# Reshaping a nanobody against a PAAR protein

The nanobody covers a patch of β-strands and neighbouring loops on a PAAR repeat-containing protein from Massilia, a surface that mixes nonpolar side chains, exposed backbone and charged groups. All structures and outcomes here are computational predictions, not laboratory measurements.

Target, possibly a single domain: MRRHHITLGARTTADGVVTSASSAMSIDGARIALEGDEVSCHGCGATGAIVCTGPRTPERHDGRLVALENDLCACNCATPPRLLPIQRVRYQTVAQDAA

Starting nanobody: EVQLVESGGGLVQPGGSLTLSCAASGFTASDYVIAWYRQAPGKKRELVAGITSGGGTFYMDSVKGRFTISRDNAKNSVYLQMNSLRAEDTAVYYCAAISTYYDGYYYWGQGTLVTVSS

Predicted starting complex, target first:
Amino acid sequence: MRRHHITLGARTTADGVVTSASSAMSIDGARIALEGDEVSCHGCGATGAIVCTGPRTPERHDGRLVALENDLCACNCATPPRLLPIQRVRYQTVAQDAA
Amino acid sequence: EVQLVESGGGLVQPGGSLTLSCAASGFTASDYVIAWYRQAPGKKRELVAGITSGGGTFYMDSVKGRFTISRDNAKNSVYLQMNSLRAEDTAVYYCAAISTYYDGYYYWGQGTLVTVSS
Repeated sequence: MRRHHITLGARTTADGVVTSASSAMSIDGARIALEGDEVSCHGCGATGAIVCTGPRTPERHDGRLVALENDLCACNCATPPRLLPIQRVRYQTVAQDAA
Repeated sequence: EVQLVESGGGLVQPGGSLTLSCAASGFTASDYVIAWYRQAPGKKRELVAGITSGGGTFYMDSVKGRFTISRDNAKNSVYLQMNSLRAEDTAVYYCAAISTYYDGYYYWGQGTLVTVSS
């Protein structure tokens, strides 16, 4: 299956917005976000951080994984929201079998 | 069973230092993102810093350069070194582990109080 890269300005399932993207890489002018980048979560009104989960190729920048579609927002919501991509050009193809 | 226990809080003068500890049991801390949060009186809980399973660290801008997060895998523990403390750092500090067992459910400690006062 495909997991698209998350960039600055990406949304979450709880109306959050990725507000930092610490990588040096961009897709169409929007920087790729990493594990630990900030998310402003409107669902709970708190600032959260990207937590990487699930199958992936472990691509890292400075020890932090590249954030992907359906990674978590660690904020104050009872269930962490999932990240939603705003671009569909760059992605990882990940295995469906459980690791 | 999953547990996180914070310790090391106390009263400290402005400019002082404290080290907080987060001891994990029932799981391997290095398999998770372990994050420190804090909650000051009358405010919402806010993220402070975190350490990833790969050892990467991240910090809120308000604490960058003053706080350092680290992990000791032998003790299954995460530490928050707090230097150059300010009155606005006064809060109950919590550690949390992010788990996907319950669709991304958080695990939280009980908290440890840090008071920065003259």

Numbering is sequential along each chain, not an antibody scheme, and residues are the binder's unless assigned to the target. Initially, CDR1 touches target Val51, CDR2 lies against target Glu35, Gly36 and Ala49, and CDR3 reaches target Thr53, Ala74, Cys75 and Pro80. Each variant is made from, and compared with, the incumbent, the best design so far.

## Serine in place of Thr57

Does removing this CDR2 methyl group matter? Computed binding is essentially unchanged, and the incumbent stays. Threonine has no lasting target contact, and serine only grazes target Arg64.

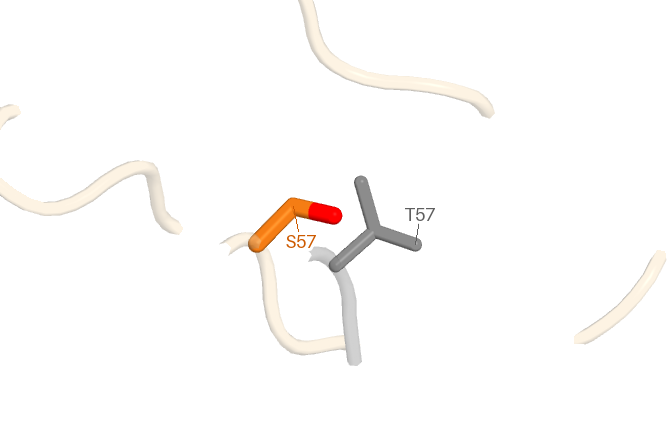
Serine in place of Thr57, with the old side chain gray and the new orange; target residues, blue in other close-ups, are too distant to appear. Dashes in these pictures mark polar contacts in a single prediction; some don't hold up in repeat predictions, and the text doesn't count them.

## Threonine in place of Tyr106

What does a smaller hydroxyl-bearing residue do in CDR3? It is predicted to impair binding. Tyrosine rests against target Pro80 and hydrogen-bonds to the backbone of target Cys75. Threonine bonds to the backbone of target Ala78 instead, which apparently cannot replace those contacts.

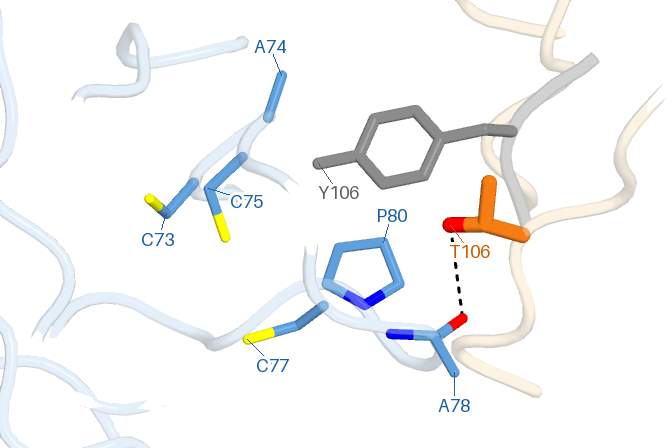
Threonine in place of Tyr106, near target Cys75, Ala78 and Pro80.

## Asparagine in place of Gly104

How does an amide fare here? Computed binding goes down. Glycine only brushes target Pro80, whereas asparagine meets target Thr79 and hydrogen-bonds to target Arg82. These added contacts do not explain the decline.

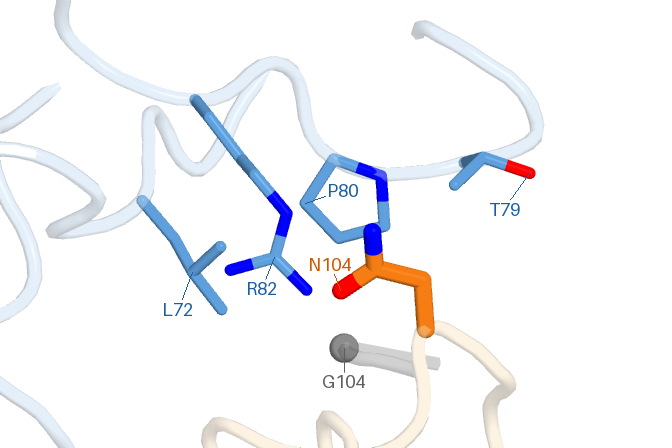
Asparagine in place of Gly104, near target Thr79, Pro80 and Arg82.

## Isoleucine in place of Thr57, tyrosine of Ile98, asparagine of Tyr106

What do these mutations do together? They are predicted to destabilize the complex greatly, and the variant cannot be placed reliably. Disturbing Ile98 against target Ala74, or Tyr106 against target Pro80, may contribute.

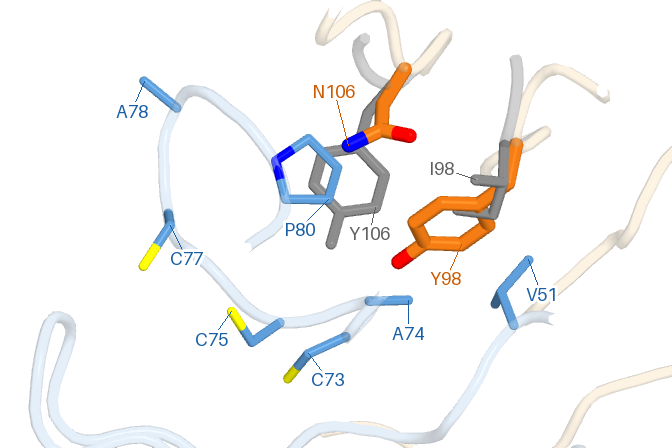
Asparagine in place of Tyr106 and tyrosine of Ile98, overlaid on the incumbent's pose near target Ala74 and Pro80.

## Glutamine in place of Gly56, leucine of Phe58, valine of Tyr106

What if aromatic rings become aliphatic while glycine grows? Computed binding falls, and the pose is uncertain. The rings that met target Gly36, Ala49 and Pro80 are gone, a plausible cause.

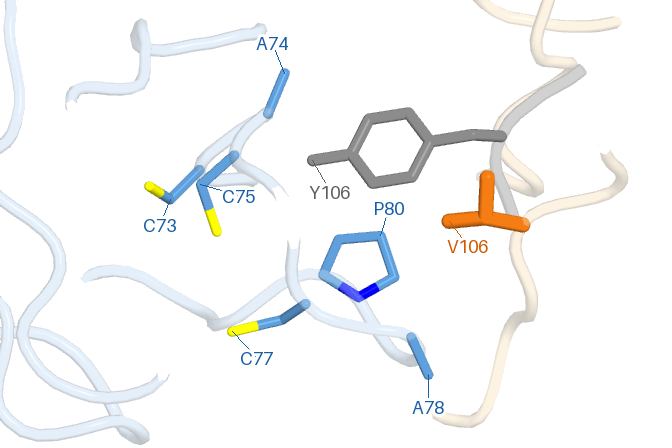
Valine in place of Tyr106, near target Cys75 and Pro80.

## Serine in place of Gly56, isoleucine of Tyr105, methionine of Tyr106

How does this combination fare? Computed binding drops sharply, leaving no dependable pose. Tyr105 only skims target Ala78 and Pro80, so losing the more engaged Tyr106 seems the likelier cause.

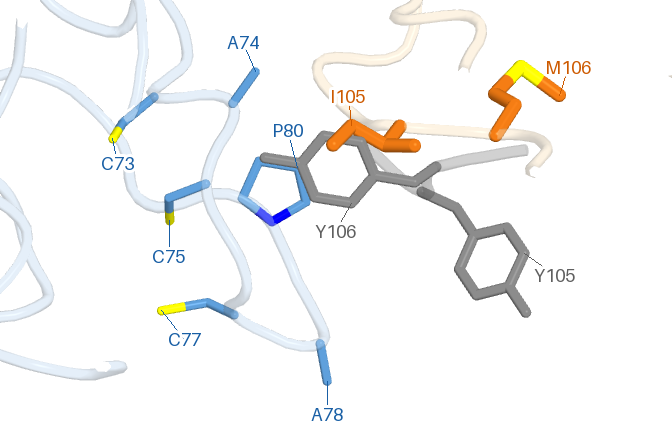
Methionine in place of Tyr106 and isoleucine of Tyr105, overlaid on the incumbent's pose near target Ala78 and Pro80.

## Tyrosines in place of Val33 and Ile98, glutamate of Tyr105, leucine of Tyr106

What comes of relocating the tyrosines? The variant is predicted to impair binding. In a shifted pose, both new rings reach target Leu72, and Tyr98 hydrogen-bonds to target Arg82. However, Leu106 lacks tyrosine's contacts with target Cys75 and Pro80, and Phe58 leaves target Gly36.

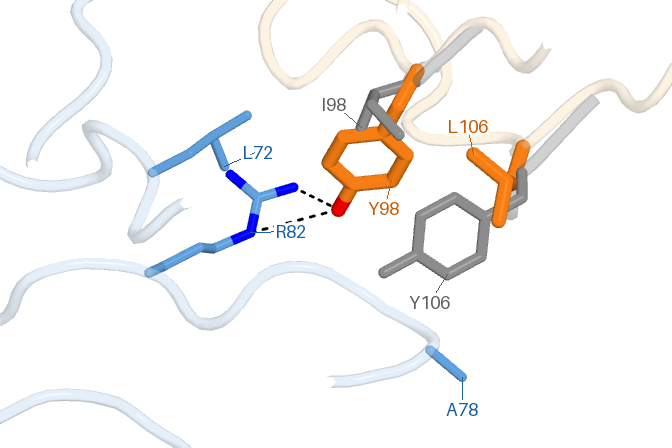
Tyrosine in place of Ile98 and leucine of Tyr106, near target Leu72, Ala78 and Arg82, with the incumbent overlaid on the new pose.

## Arginine in place of Val33, threonine of Gly54, tyrosine of Gly104, methionine of Tyr105

What happens when every CDR changes? Computed binding goes down steeply. Without a trustworthy pose the cause is unclear, though arginine may suit nonpolar target Val51 less than valine does.

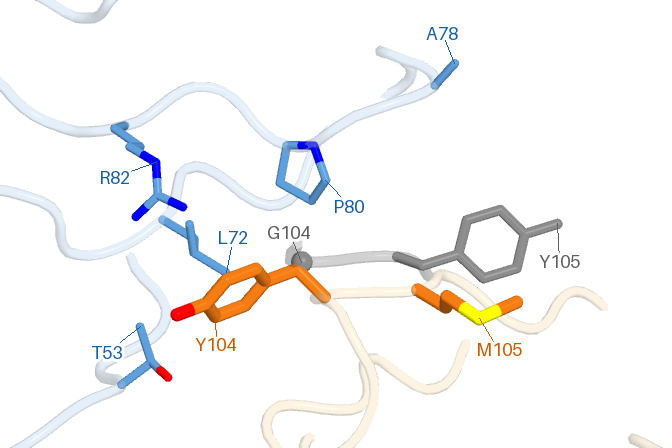
Tyrosine in place of Gly104 and methionine of Tyr105, near target Leu72, Pro80 and Arg82.

## Proline in place of Gly104

How does CDR3 respond to a rigid residue? Computed binding goes up, and this variant becomes the incumbent. Where glycine made only glancing contact, proline nestles against target Leu72, Pro80 and Arg82. Tyr101 gains packing with target Met1, Arg3 and Thr53, the last of which Thr100 releases. Proline probably both supplies nonpolar surface and shapes the loop.

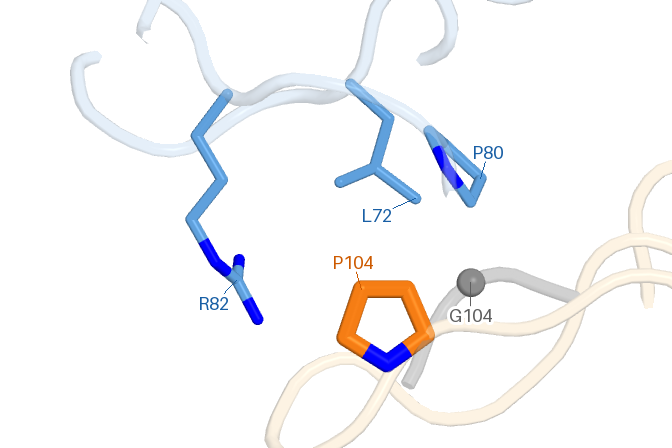
Proline in place of Gly104, near target Leu72, Pro80 and Arg82.

## Arginines in place of Phe58 and Tyr102, valine of Pro104

What follows from exchanging these rings? The complex is predicted to be strongly destabilized, with no reliable pose. All the replaced residues packed against the target, Tyr102 at target Ala98 and Ala99, so blame cannot be assigned singly.

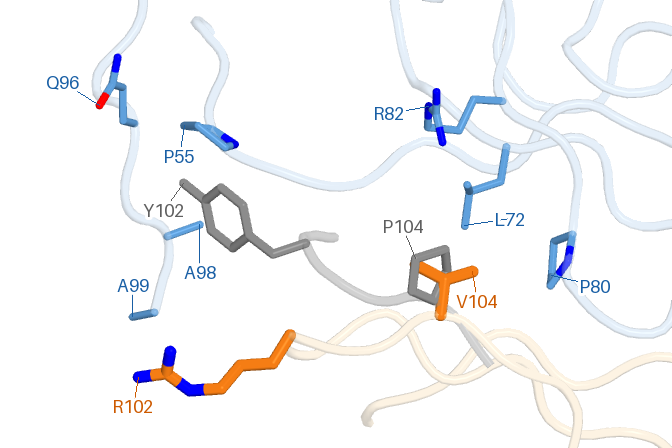
Valine in place of Pro104 and arginine of Tyr102, near target Leu72, Pro80, Ala98 and Ala99.

## Threonine in place of Gly54

What does this CDR2 mutation do alone? Computed binding holds about level, and the incumbent stays. Glycine scarcely reaches target Arg60, while threonine hydrogen-bonds to target Glu35 and leans on target Leu65. The cost of stripping water from polar groups may offset these gains.

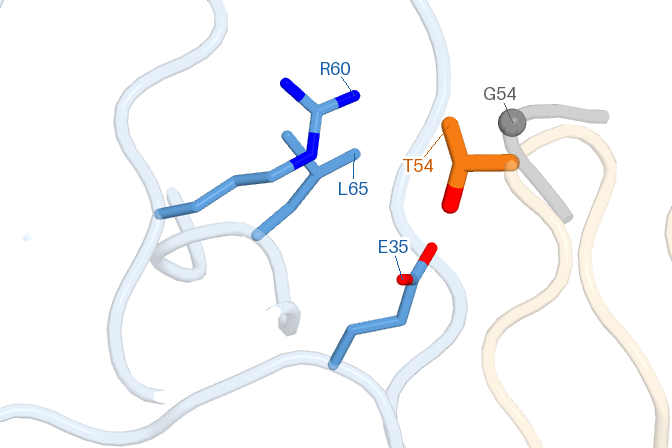
Threonine in place of Gly54, near target Glu35, Arg60 and Leu65.

## Threonines in place of Gly54 and Gly56, arginine of Ser99, glycine of Tyr105

How does the same threonine fare in company? This set is predicted to improve binding and is carried forward. Both glycines made marginal contact, but both threonines hydrogen-bond to target Glu35, whose carboxylate suits hydroxyl donors. Thr54 also meets target Arg60 and Leu65, and Thr56 target Arg64. Arg99 and Gly105 hardly touch the target, though no mutation can be credited alone.

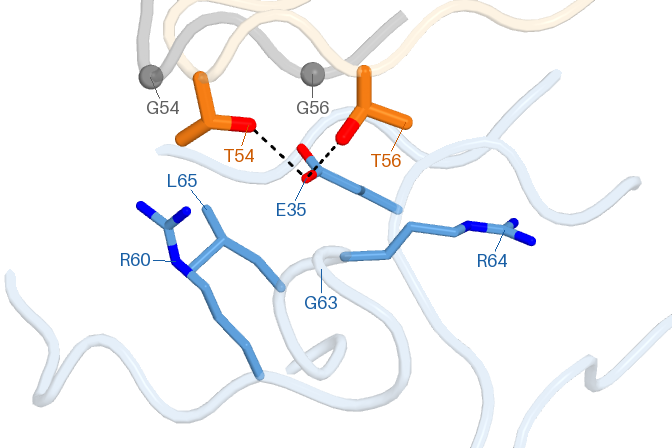
Threonines in place of Gly54 and Gly56, near target Glu35, Arg60, Arg64 and Leu65.

## Phenylalanine in place of Ala29, methionine of Ile34, leucine of Ile98

Do these nonpolar exchanges matter? They are predicted to stabilize the complex, giving a new incumbent. Ile98 touched target Ala74, whereas leucine, branching farther out, fits against nonpolar target Val51, Leu72 and Pro80. Phe58 gains target Val51 and Ala74, and a backbone hydrogen bond with target Asn76 passes from Arg45 to Leu47. Positions 29 and 34 stay off the interface but could contribute indirectly.

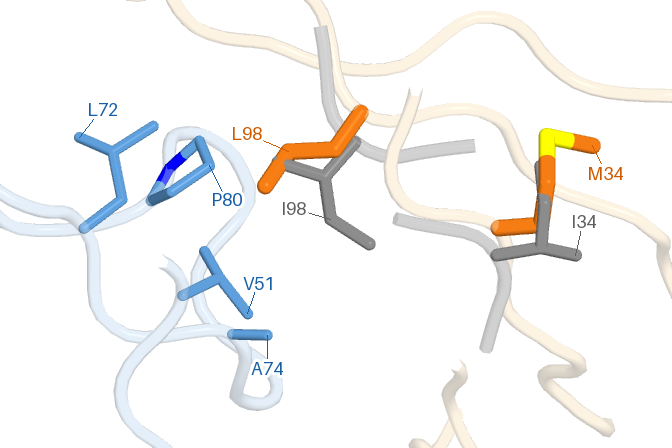
Leucine in place of Ile98 and methionine of Ile34, with target Val51, Leu72, Ala74 and Pro80.

## Threonine in place of Ser53, serine of Thr54, aspartate of Arg99, glutamate of Gly105

What do swapped hydroxyl residues and added acids bring? Computed binding declines. Ser54 keeps the hydrogen bond to target Glu35 but, lacking a methyl, loses target Leu65. The other new residues make no sustained contact, and Lys64 loses its salt bridge with target Glu38. Either loss may matter.

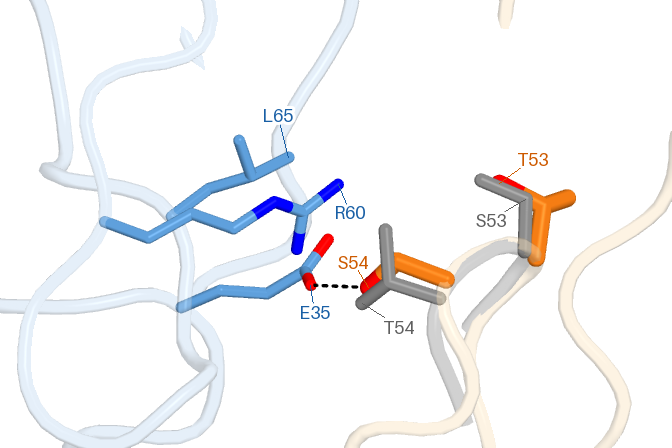
Serine in place of Thr54 and threonine of Ser53, with target Glu35, Arg60 and Leu65.

## Asparagine in place of Tyr101

What is the effect of an amide here? It is predicted to impair binding. Tyrosine spreads across target Met1, Arg3, Thr53, Gly54, Pro55 and Asn70, and its backbone hydrogen-bonds to target Thr53 and Arg82. Asparagine keeps none of this, suggesting that the ring also holds the backbone in position.

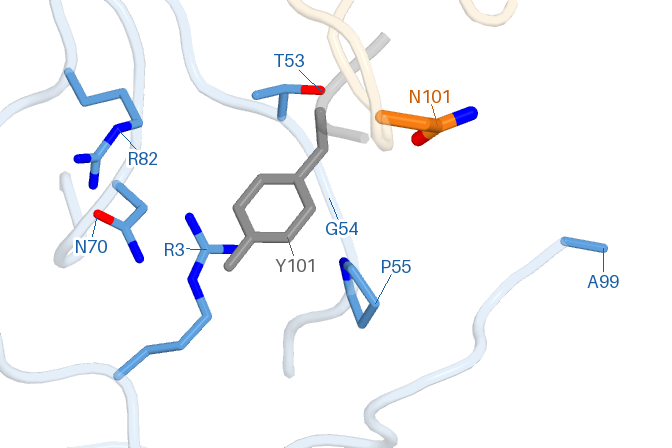
Asparagine in place of Tyr101, near target Arg3, Thr53, Pro55 and Arg82.

## Asparagine in place of Thr52

Does it matter which polar residue sits here? Computed binding goes down sharply. Both residues touch and hydrogen-bond to target Glu35, but with asparagine, neighbouring Thr54 loses target Glu35 and Leu65, and framework contacts rearrange. The longer side chain may push CDR2 out of position.

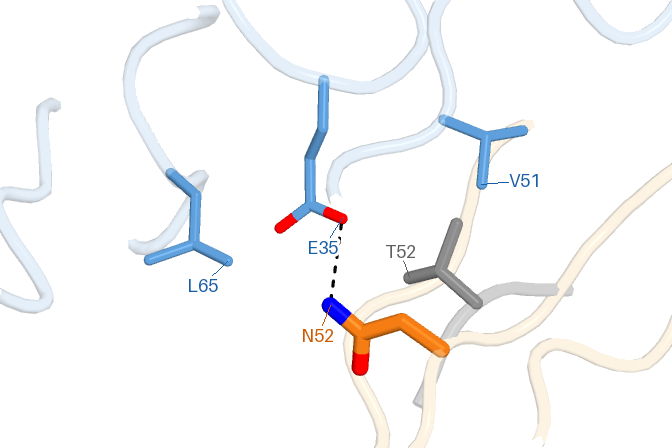
Asparagine in place of Thr52, near target Glu35, Val51 and Leu65.

## What this target wants from a binder

The best design carries Phe29, Met34, Thr54, Thr56, Leu98, Arg99, Pro104 and Gly105. Its computed binding is far above that of the start, and its interface is confidently modelled.

Its sequence: EVQLVESGGGLVQPGGSLTLSCAASGFTFSDYVMAWYRQAPGKKRELVAGITSTGTTFYMDSVKGRFTISRDNAKNSVYLQMNSLRAEDTAVYYCAALRTYYDPGYYWGQGTLVTVSS

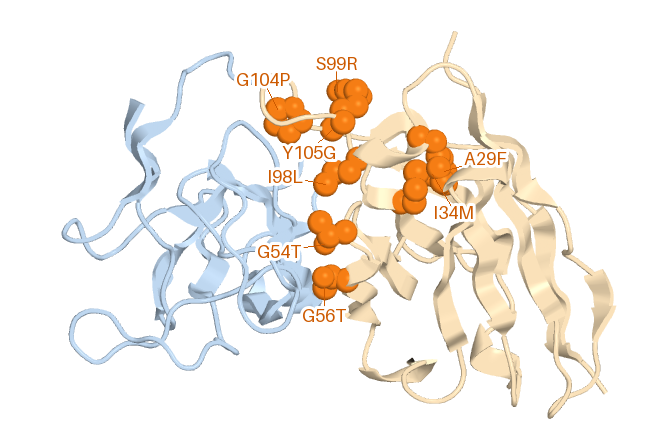
The final complex, with the target pale blue, the binder pale orange and side chains that differ from the start as orange spheres.

The predictions favor compact hydroxyl donors around target Glu35, namely threonines at 52, 54 and 56, although Thr54 alone brings no clear gain. They favor nonpolar Val33, Phe58, Leu98 and Pro104 over the patch around target Val51, Leu72 and Pro80. They also favor aromatic rings at 101, beside target Arg3 and Thr53, and at 106, beside target Pro80. Framework residues Tyr37, Leu47 and Lys64 add polar links to target Cys75, Asn76 and Glu38, respectively.

The predictions disfavor asparagine at 52, 101 or 104, and every tested variant that replaces Phe58 or Tyr106, though only the latter is mutated alone. Overall, they favor keeping close packing over trading it for a new hydrogen bond.